Interviewer: The target is the Funneliformis protein 4977_t:CDS:1, possibly a single domain of it: MEPSNTNRKFQLEIVQQPIHARMSGFGEDKGRRPISPLPFVRLRILDGSKPINIDTIDAGLFILQASLHDSQTGLDVTSVNLIGEKFANGQKLEDTSGNLDIWFVYKDLSVRSEGQFFFEFNMICIGW

The starting binder is a nanobody: EVQLVESGGGLVQAGGSLRLSCVASGISLKNQILAWYRQPPGNERDWVATIFEDLIQYADSVKGRFTVSRDNAKNTLYLQMNSLEPEDTATYYCWDIVVDIWGQGTLVTVSS

Co-folded model of the target and the binder:
């Protein structure tokens, strides 16, 4: 079934996000600090207040870009500080009722420098 | 009804090992995002480990000592805990992040 293009709402929920990135040690780290735990984001597509049926939607057409912001300044520090796979394709995962939701899983994200950061996520919908 | 049930907790001396199990019913764990968390007495739940497909990630405090694994045939998530320390004392919970369901927990006590 093709999705309706009227009155659609895209709701992103960050289900697990890291609290802090850790400082790089000496030696072999090469200025890279893994983010732990890695964030997981769920997308729900609503028609009005109800989730749409996504069985026929290609979840891979949804791409979620992660950006990193300094908690003190609010400045976007992605280009200078966020390393790794900053884009995630949507994947369909099944809930308790057998319904599908679209999820974004980042598998390799690190920071160059110690600090307190927060993520922002920007979704790109291909062909929507 | 979807349920997660942890087992394998108990009293162990420092340096010892335990293997925790989390058995799922009503849902297959194969394609889920799964985690272990622990709650030390009087504290909040702390992240321990995550497994999803080929992604496996550990908290720094347990890296190298704990191993998470999944047996799809038994629909069971495991946490192998080696070289246990008194600060590992906590109630351990499994969490299916996709469906947002937690187990009831299993107590691990590590004595010095």
């Amino acid at each position: 079934m093709e999705p309706s293009n009227t009155n659609r709402k895209f709701q992103l929920e960050i289900v697990q996000q890291p609290i802090h990135a850790r400082m790089s040690g000496f030696g072999e780290d090469k200025g890279r600090r893994p983010i732990s735990p890695l964030p997981f984001v769920r997308l729900r597509i609503l028609d009005g207040s109800k989730p749409i049926n996504i069985d026929t939607i290609d979840a891979g057409l949804f791409i979620l870009q992660a950006s990193l912001h300094d908690s003190q300044t609010g400045l976007d520090v992605t280009s200078v500080n966020l390393i790794g796979e900053k884009f995630a394709n949507g994947q369909k995962l099944e809930d308790t009722s057998g319904n599908l939701d679209i999820w974004f899983v980042y598998k390799d994200l690190s920071v160059r420098s110690e600090g307190q950061f927060f993520f922002e996520f920007n979704m790109i919908c291909i062909g929507w | 009804e979807v349920q997660l049930v942890e087992s394998g907790g108990g009293l162990v001396q420092a340096g010892g090992s335990l293997r925790l199990s989390c058995v799922a019913s009503g849902i297959s764990l194969k394609n889920q995002i799964l985690a272990w968390y622990r709650q030390p007495p009087g504290n909040e739940r702390d992240w321990v480990a995550t497994i999803f497909e080929d992604l496996i990630q550990y908290a720094d405090s347990v890296k190298g000592r704990f191993t998470v694994s999944r047996d799809n045939a038994k629909n069971t998530l495991y946490l192998q805990m080696n070289s246990l320390e008194p600060e590992d004392t906590a109630t351990y919970y499994c969490w299916d992040i996709v469906v947002d369901i937690w187990g009831q927990g299993t107590l691990v006590t590590v004595s010095s």

Numbering each chain sequentially, where do they meet?

Designer: All structures and binding outcomes here are computed, not measured. Binder I33, F52, I97 and V98 cover a hydrophobic patch on the target's strands, made of V15, F40, L93, W103 and V105. Around it, binder V99 meets target D95 and T96, binder Q57 hydrogen-bonds to the target backbone at I35 and L38, and binder E53 and D54 form salt bridges with target K107.

Interviewer: Is N31S+I33E in the binder favourable or unfavourable for binding?

Designer: Strongly unfavourable, as predicted against the starting design, our reference. N31 only grazes target L93, whereas I33 rests on target F40, L93 and W103. The mutant has no reliable pose. Burying a carboxylate there is probably costly, though the substitutions aren't separated.

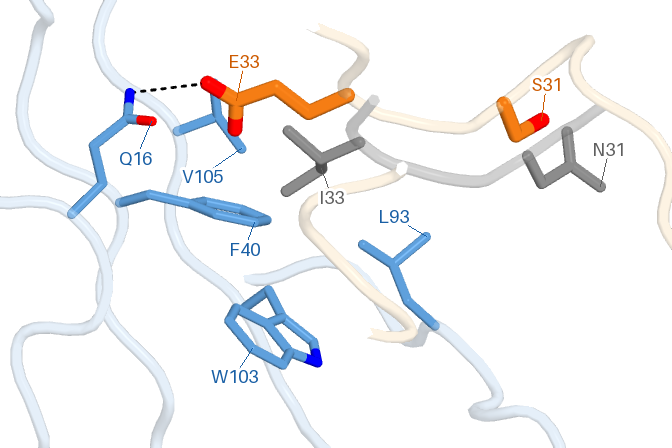
I33E and N31S near target F40, L93 and W103, with old side chains gray, new ones orange and target residues blue. Throughout, dashed lines are the polar contacts of just the one model drawn; some don't hold up in repeat predictions, and the text doesn't count them.

Interviewer: How does I27Y+V99N affect the bound state?

Designer: It is predicted to be stabilised. In CDR1, I27 has no lasting contact, while Y27 reaches target T96. In CDR3, N99 keeps valine's packing against target D95 and T96 and adds a hydrogen bond to the T96 backbone. Either gain might outweigh binder F52 losing touch with target K107. This mutant becomes the reference.

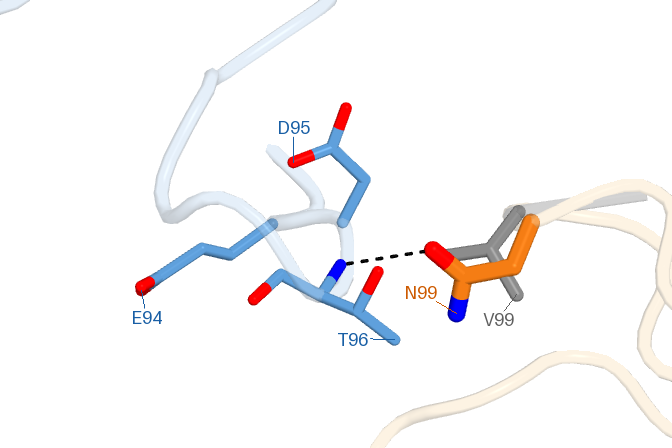
V99N beside target E94, D95 and T96.

Interviewer: Does L55G+N99W weaken or strengthen binding?

Designer: It greatly weakens predicted binding. L55 lies against target L38, F40 and K107, and glycine has no side chain to offer them. Tryptophan may also be too bulky beside target T96. The mutant can't be placed with confidence, so both explanations are inferences.

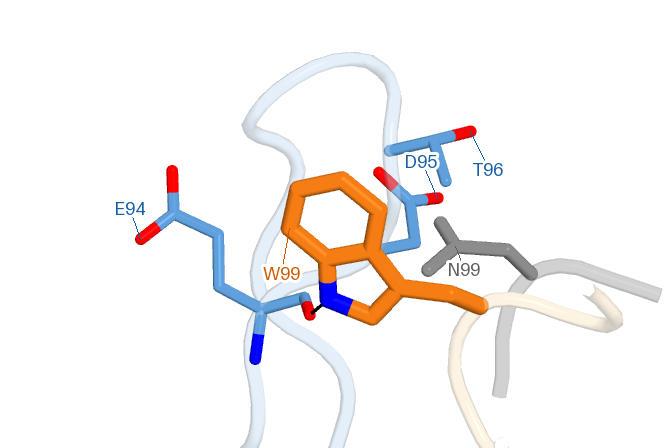
N99W beside target E94, D95 and T96.

Interviewer: How would you categorise Q57D+D100N for affinity?

Designer: Affinity-neutral in the prediction, so the reference stays. The shorter D57 gives up glutamine's hydrogen bonds to the target backbone at I35 and L38 and merely brushes them, suggesting those bonds are dispensable. Binder position 100 has no steady contact either way.

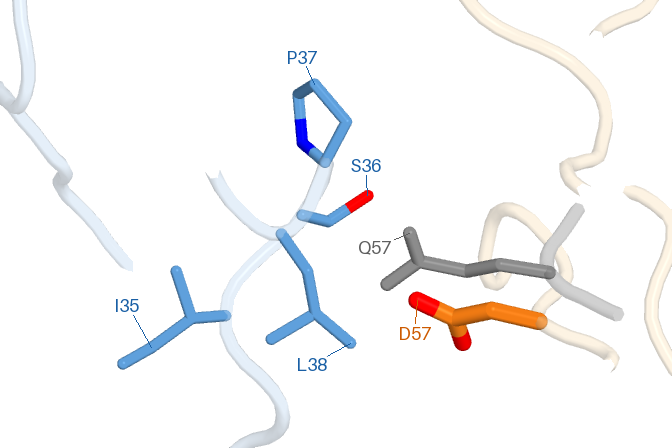
Q57D by target I35, S36, P37 and L38.

Interviewer: Which binds more strongly, Y27S+I101P or the reference?

Designer: The reference, by a wide predicted margin. S27 still touches target T96, and P101 loses only isoleucine's glancing contact with it. Binder L55 leaves target L38, while binder V98 gains target D95. These shifts hardly explain the drop; proline might distort the base of CDR3.

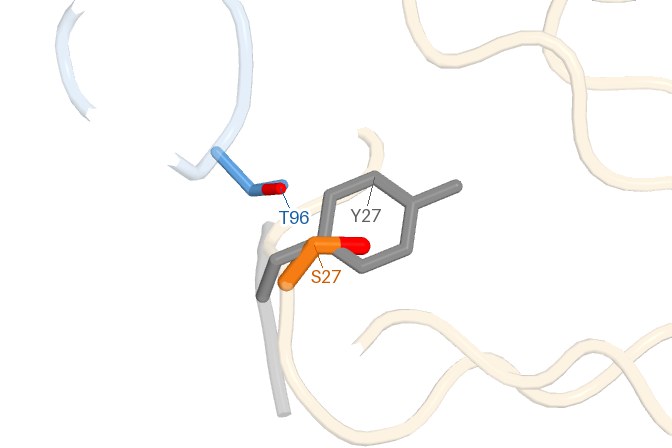
Y27S next to target T96.

Interviewer: Is Q57I+V98K favourable or unfavourable?

Designer: Predicted to be very unfavourable, with no dependable pose. Isoleucine can't make Q57's side-chain hydrogen bonds, but losing those looks tolerable in the Q57D mutant. I therefore suspect the lysine, which brings a charge where V98 sits against hydrophobic target L93 and W103.

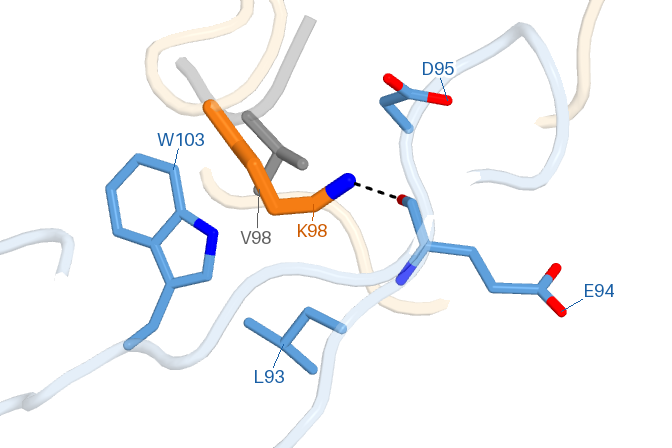
V98K near target L93, D95 and W103.

Interviewer: What does F52P+I101Y do to the bound state?

Designer: The modelled bound state is severely destabilised, and its geometry is uncertain. Proline removes the ring that covers target Q91, L93 and V105, and may bend CDR2. I101 scarcely reaches target T96, although a tyrosine there could contribute to the loss.

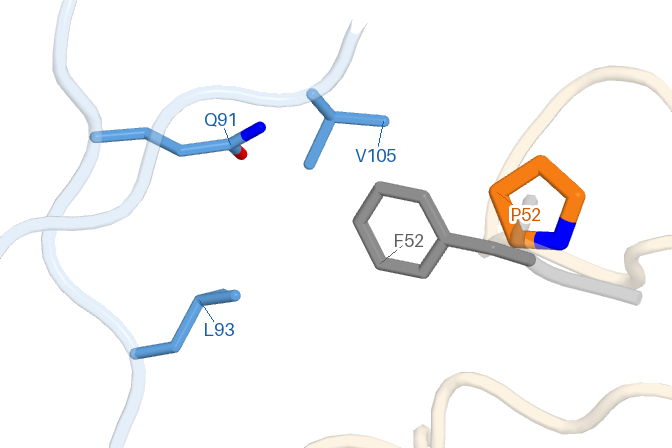
F52P facing target Q91, L93 and V105.

Interviewer: Does I97G+I101L weaken or strengthen binding?

Designer: It strengthens predicted binding and becomes the reference. I97 presses on target V15, F40 and W103, whereas G97 only skims V15 and W103, and L101 has no steady contact. Binder T50 replaces Y37 in hydrogen-bonding to target Q16, and binder V98 gains target D95. Binder L55 loses target L38, and binder Q57 its bond to target I35. The contacts don't explain the gain; perhaps glycine lets CDR3 settle with less strain.

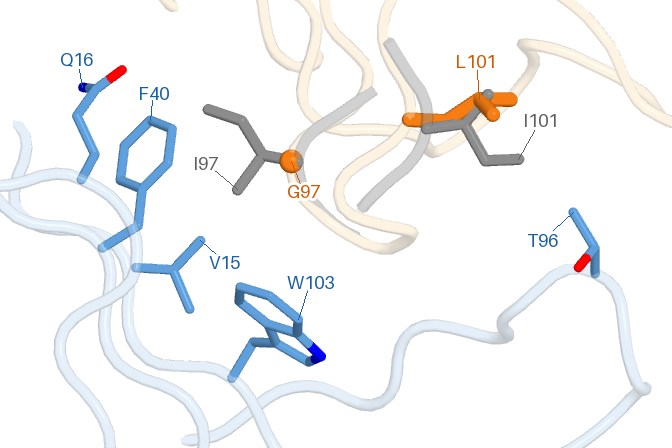
I97G and I101L with target V15, Q16, F40, T96 and W103.

Interviewer: Which affinity category fits L55W+V98Y?

Designer: Sharply affinity-reducing, by prediction. In the reference, L55 touches target F40, and V98 fits against target L93, D95 and W103. Large rings could crowd either spot, but with no trustworthy pose, this pair alone can't tell us which.

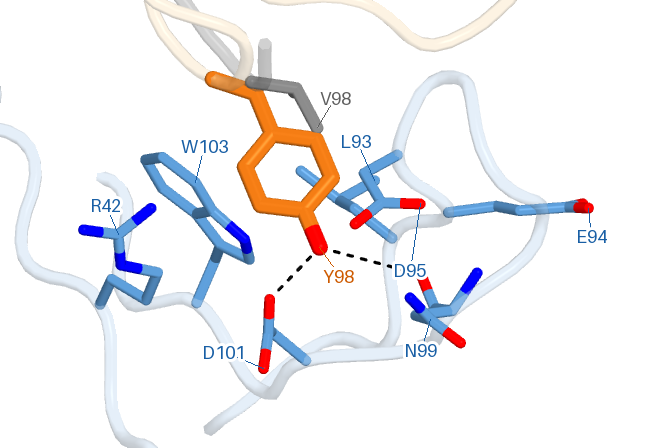
V98Y among target L93, D95 and W103.

Interviewer: How does Y58W+N99R rank against the reference?

Designer: The reference is expected to bind far more strongly. Either residue at 58 just grazes target S36. R99 hydrogen-bonds to the target backbone at D95 instead of T96. Meanwhile binder V2 and Y27 lose target T96, and binder Q32 loses its bond to target E94. The long arginine may push its neighbours away.

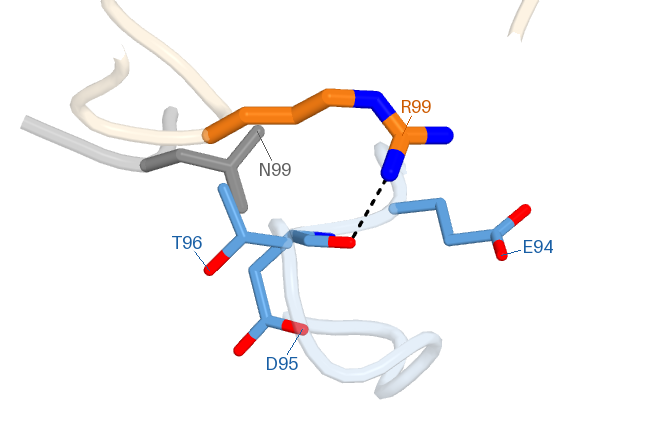
N99R beside target E94, D95 and T96.

Interviewer: Would L55Y+N99Q be favourable or unfavourable?

Designer: Markedly unfavourable in the prediction. Y55 trades target F40 for L38 and K107, bonding to the latter's backbone, and Q99 retains asparagine's contacts. However, binder E53 loses its hydrogen bond to target Q91, and binder D54 its salt bridge to target K107. Those losses may outweigh the local gains.

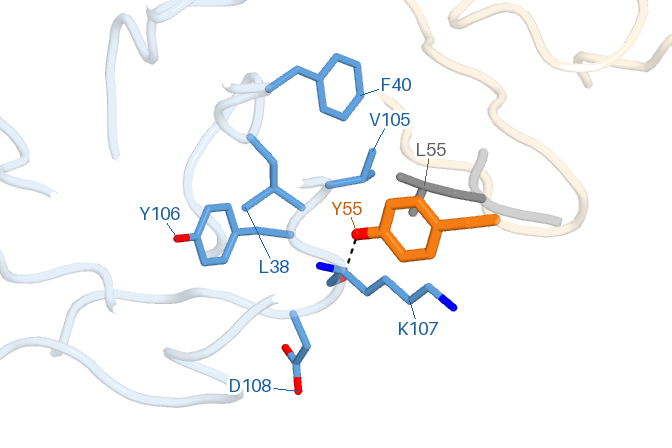
L55Y near target L38, F40, V105 and K107.

Interviewer: How would you characterise the bound state with I33R+F52M?

Designer: Its computed stability is essentially unaltered, so the reference stays. R33 keeps target F40 but exchanges L93 and W103 for hydrogen bonds to target Q16 and the L38 backbone. M52 still covers target L93 and V105, swapping Q91 for F40. Neighbouring contacts rearrange, and binder E53 loses its bond to target Q91. Arginine may be tolerated because it is long enough to carry its charge to polar partners.

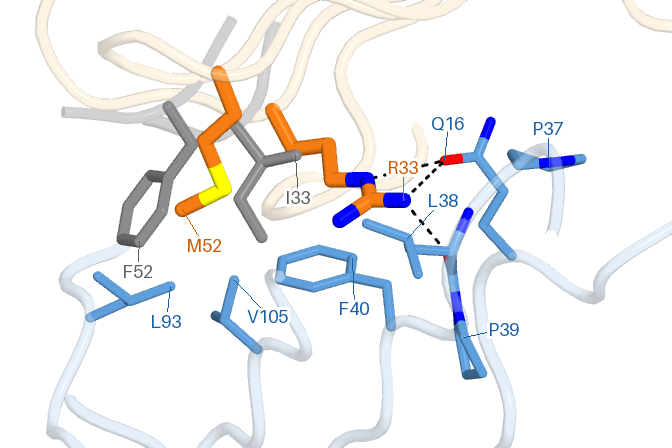
I33R and F52M with target Q16, L38, F40, L93 and V105.

Interviewer: Does L55I+N99Q weaken or strengthen binding?

Designer: It weakens predicted binding substantially. I55 touches target K107 instead of F40, Q99 adds a hydrogen bond to target T96, and binder D60 gains a salt bridge to target R33. Binder E53 again loses its bond to target Q91, but so does it in the neutral I33R+F52M. The contacts leave this unexplained, though both glutamine mutants fare badly.

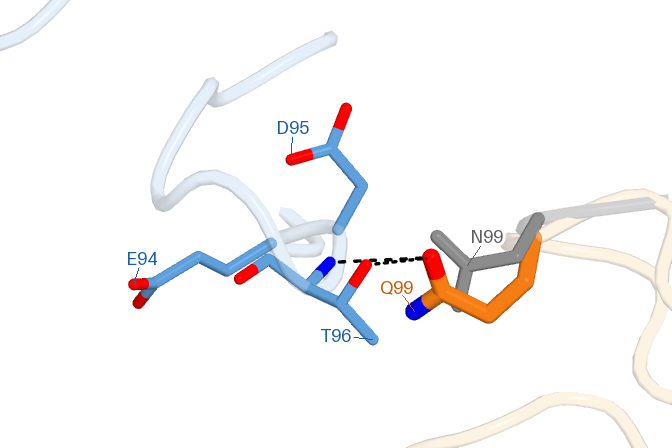
N99Q beside target E94, D95 and T96.

Interviewer: Is W95V+N99R affinity-enhancing, affinity-reducing or neutral?

Designer: Predicted to be heavily affinity-reducing, with no convincing pose. Valine removes the broad ring lying on target V15, and arginine again replaces the compact N99 next to target T96. Either could be responsible.

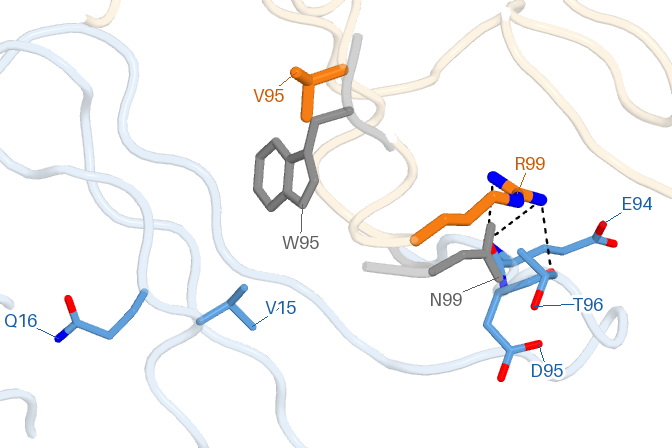
N99R and W95V with target V15, Q16, D95 and T96.

Interviewer: Which ranks higher, V98I+N99W or the reference?

Designer: The reference has far stronger predicted binding. Both substitutions enlarge residues that fit against target L93, D95, T96 and W103. Crowding is plausible, though the mutant's placement is too uncertain to show it.

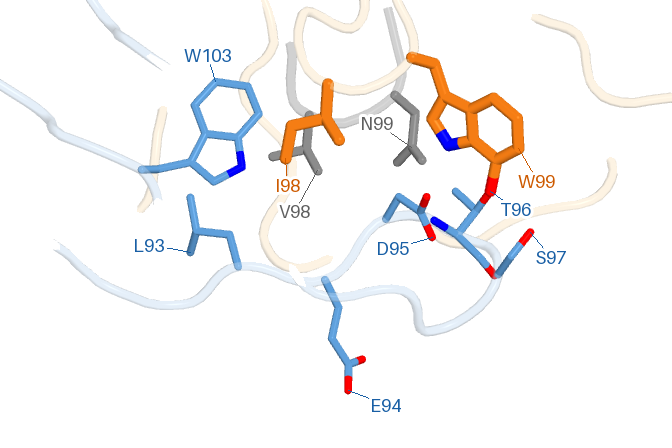
V98I and N99W near target L93, D95, T96 and W103.

Interviewer: Is L55W+N99S favourable or unfavourable?

Designer: Favourable in the prediction, and it becomes the reference. W55 leaves target F40 to span L38, V105 and K107, hydrogen-bonding to the K107 backbone. S99 lets go of target D95 but keeps the T96 backbone bond. Binder Y37 and Q57 regain their bonds to target Q16 and I35, while binder D54 loses its salt bridge. Tryptophan can evidently fit at 55, which casts suspicion on the tyrosine in L55W+V98Y, but neither substitution here earns sole credit.

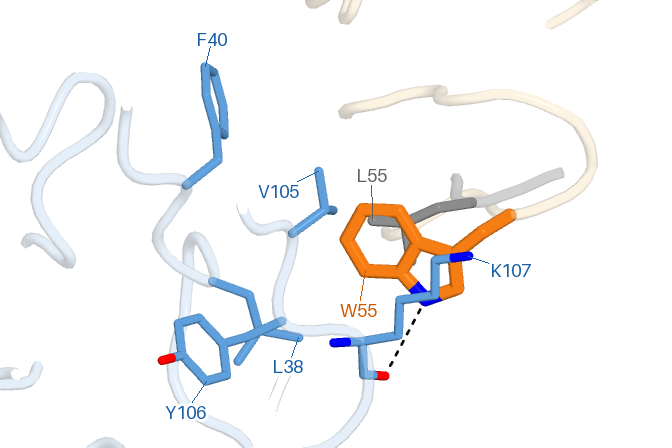
L55W near target L38, F40, V105 and K107.

Interviewer: Which design is best overall?

Designer: The one carrying I27Y+L55W+I97G+V99S+I101L, with a confidently modelled interface and far better predicted binding than the start: EVQLVESGGGLVQAGGSLRLSCVASGYSLKNQILAWYRQPPGNERDWVATIFEDWIQYADSVKGRFTVSRDNAKNTLYLQMNSLEPEDTATYYCWDGVSDLWGQGTLVTVSS

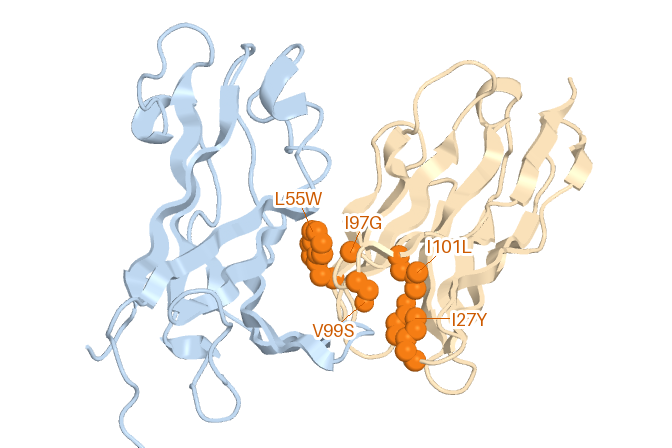
The final complex, with the target pale blue, the binder pale orange and side chains that differ from the start as orange spheres.

Interviewer: What does this target want from a binder?

Designer: The predictions favour hydrophobic cover for target F40, L93, W103 and V105, supplied by binder I33, F52 and V98, with W95 reaching target V15 and F40. Arginine at 33 with methionine at 52 is tolerated, and position 97 needs no bulk, at least alongside L101.

At the edges, they favour binder Y27 against target T96, a small polar serine or asparagine at 99 to bond with that residue's backbone, and, together with S99, binder W55 across target L38, V105 and K107.

Because the substitutions come in pairs, the warnings are tentative. The predictions disfavour long or bulky residues at binder 99, enlargement or charge at 98, glutamate at 33, proline at 52 or 101, and stripping the side-chain bulk from 55 or 95.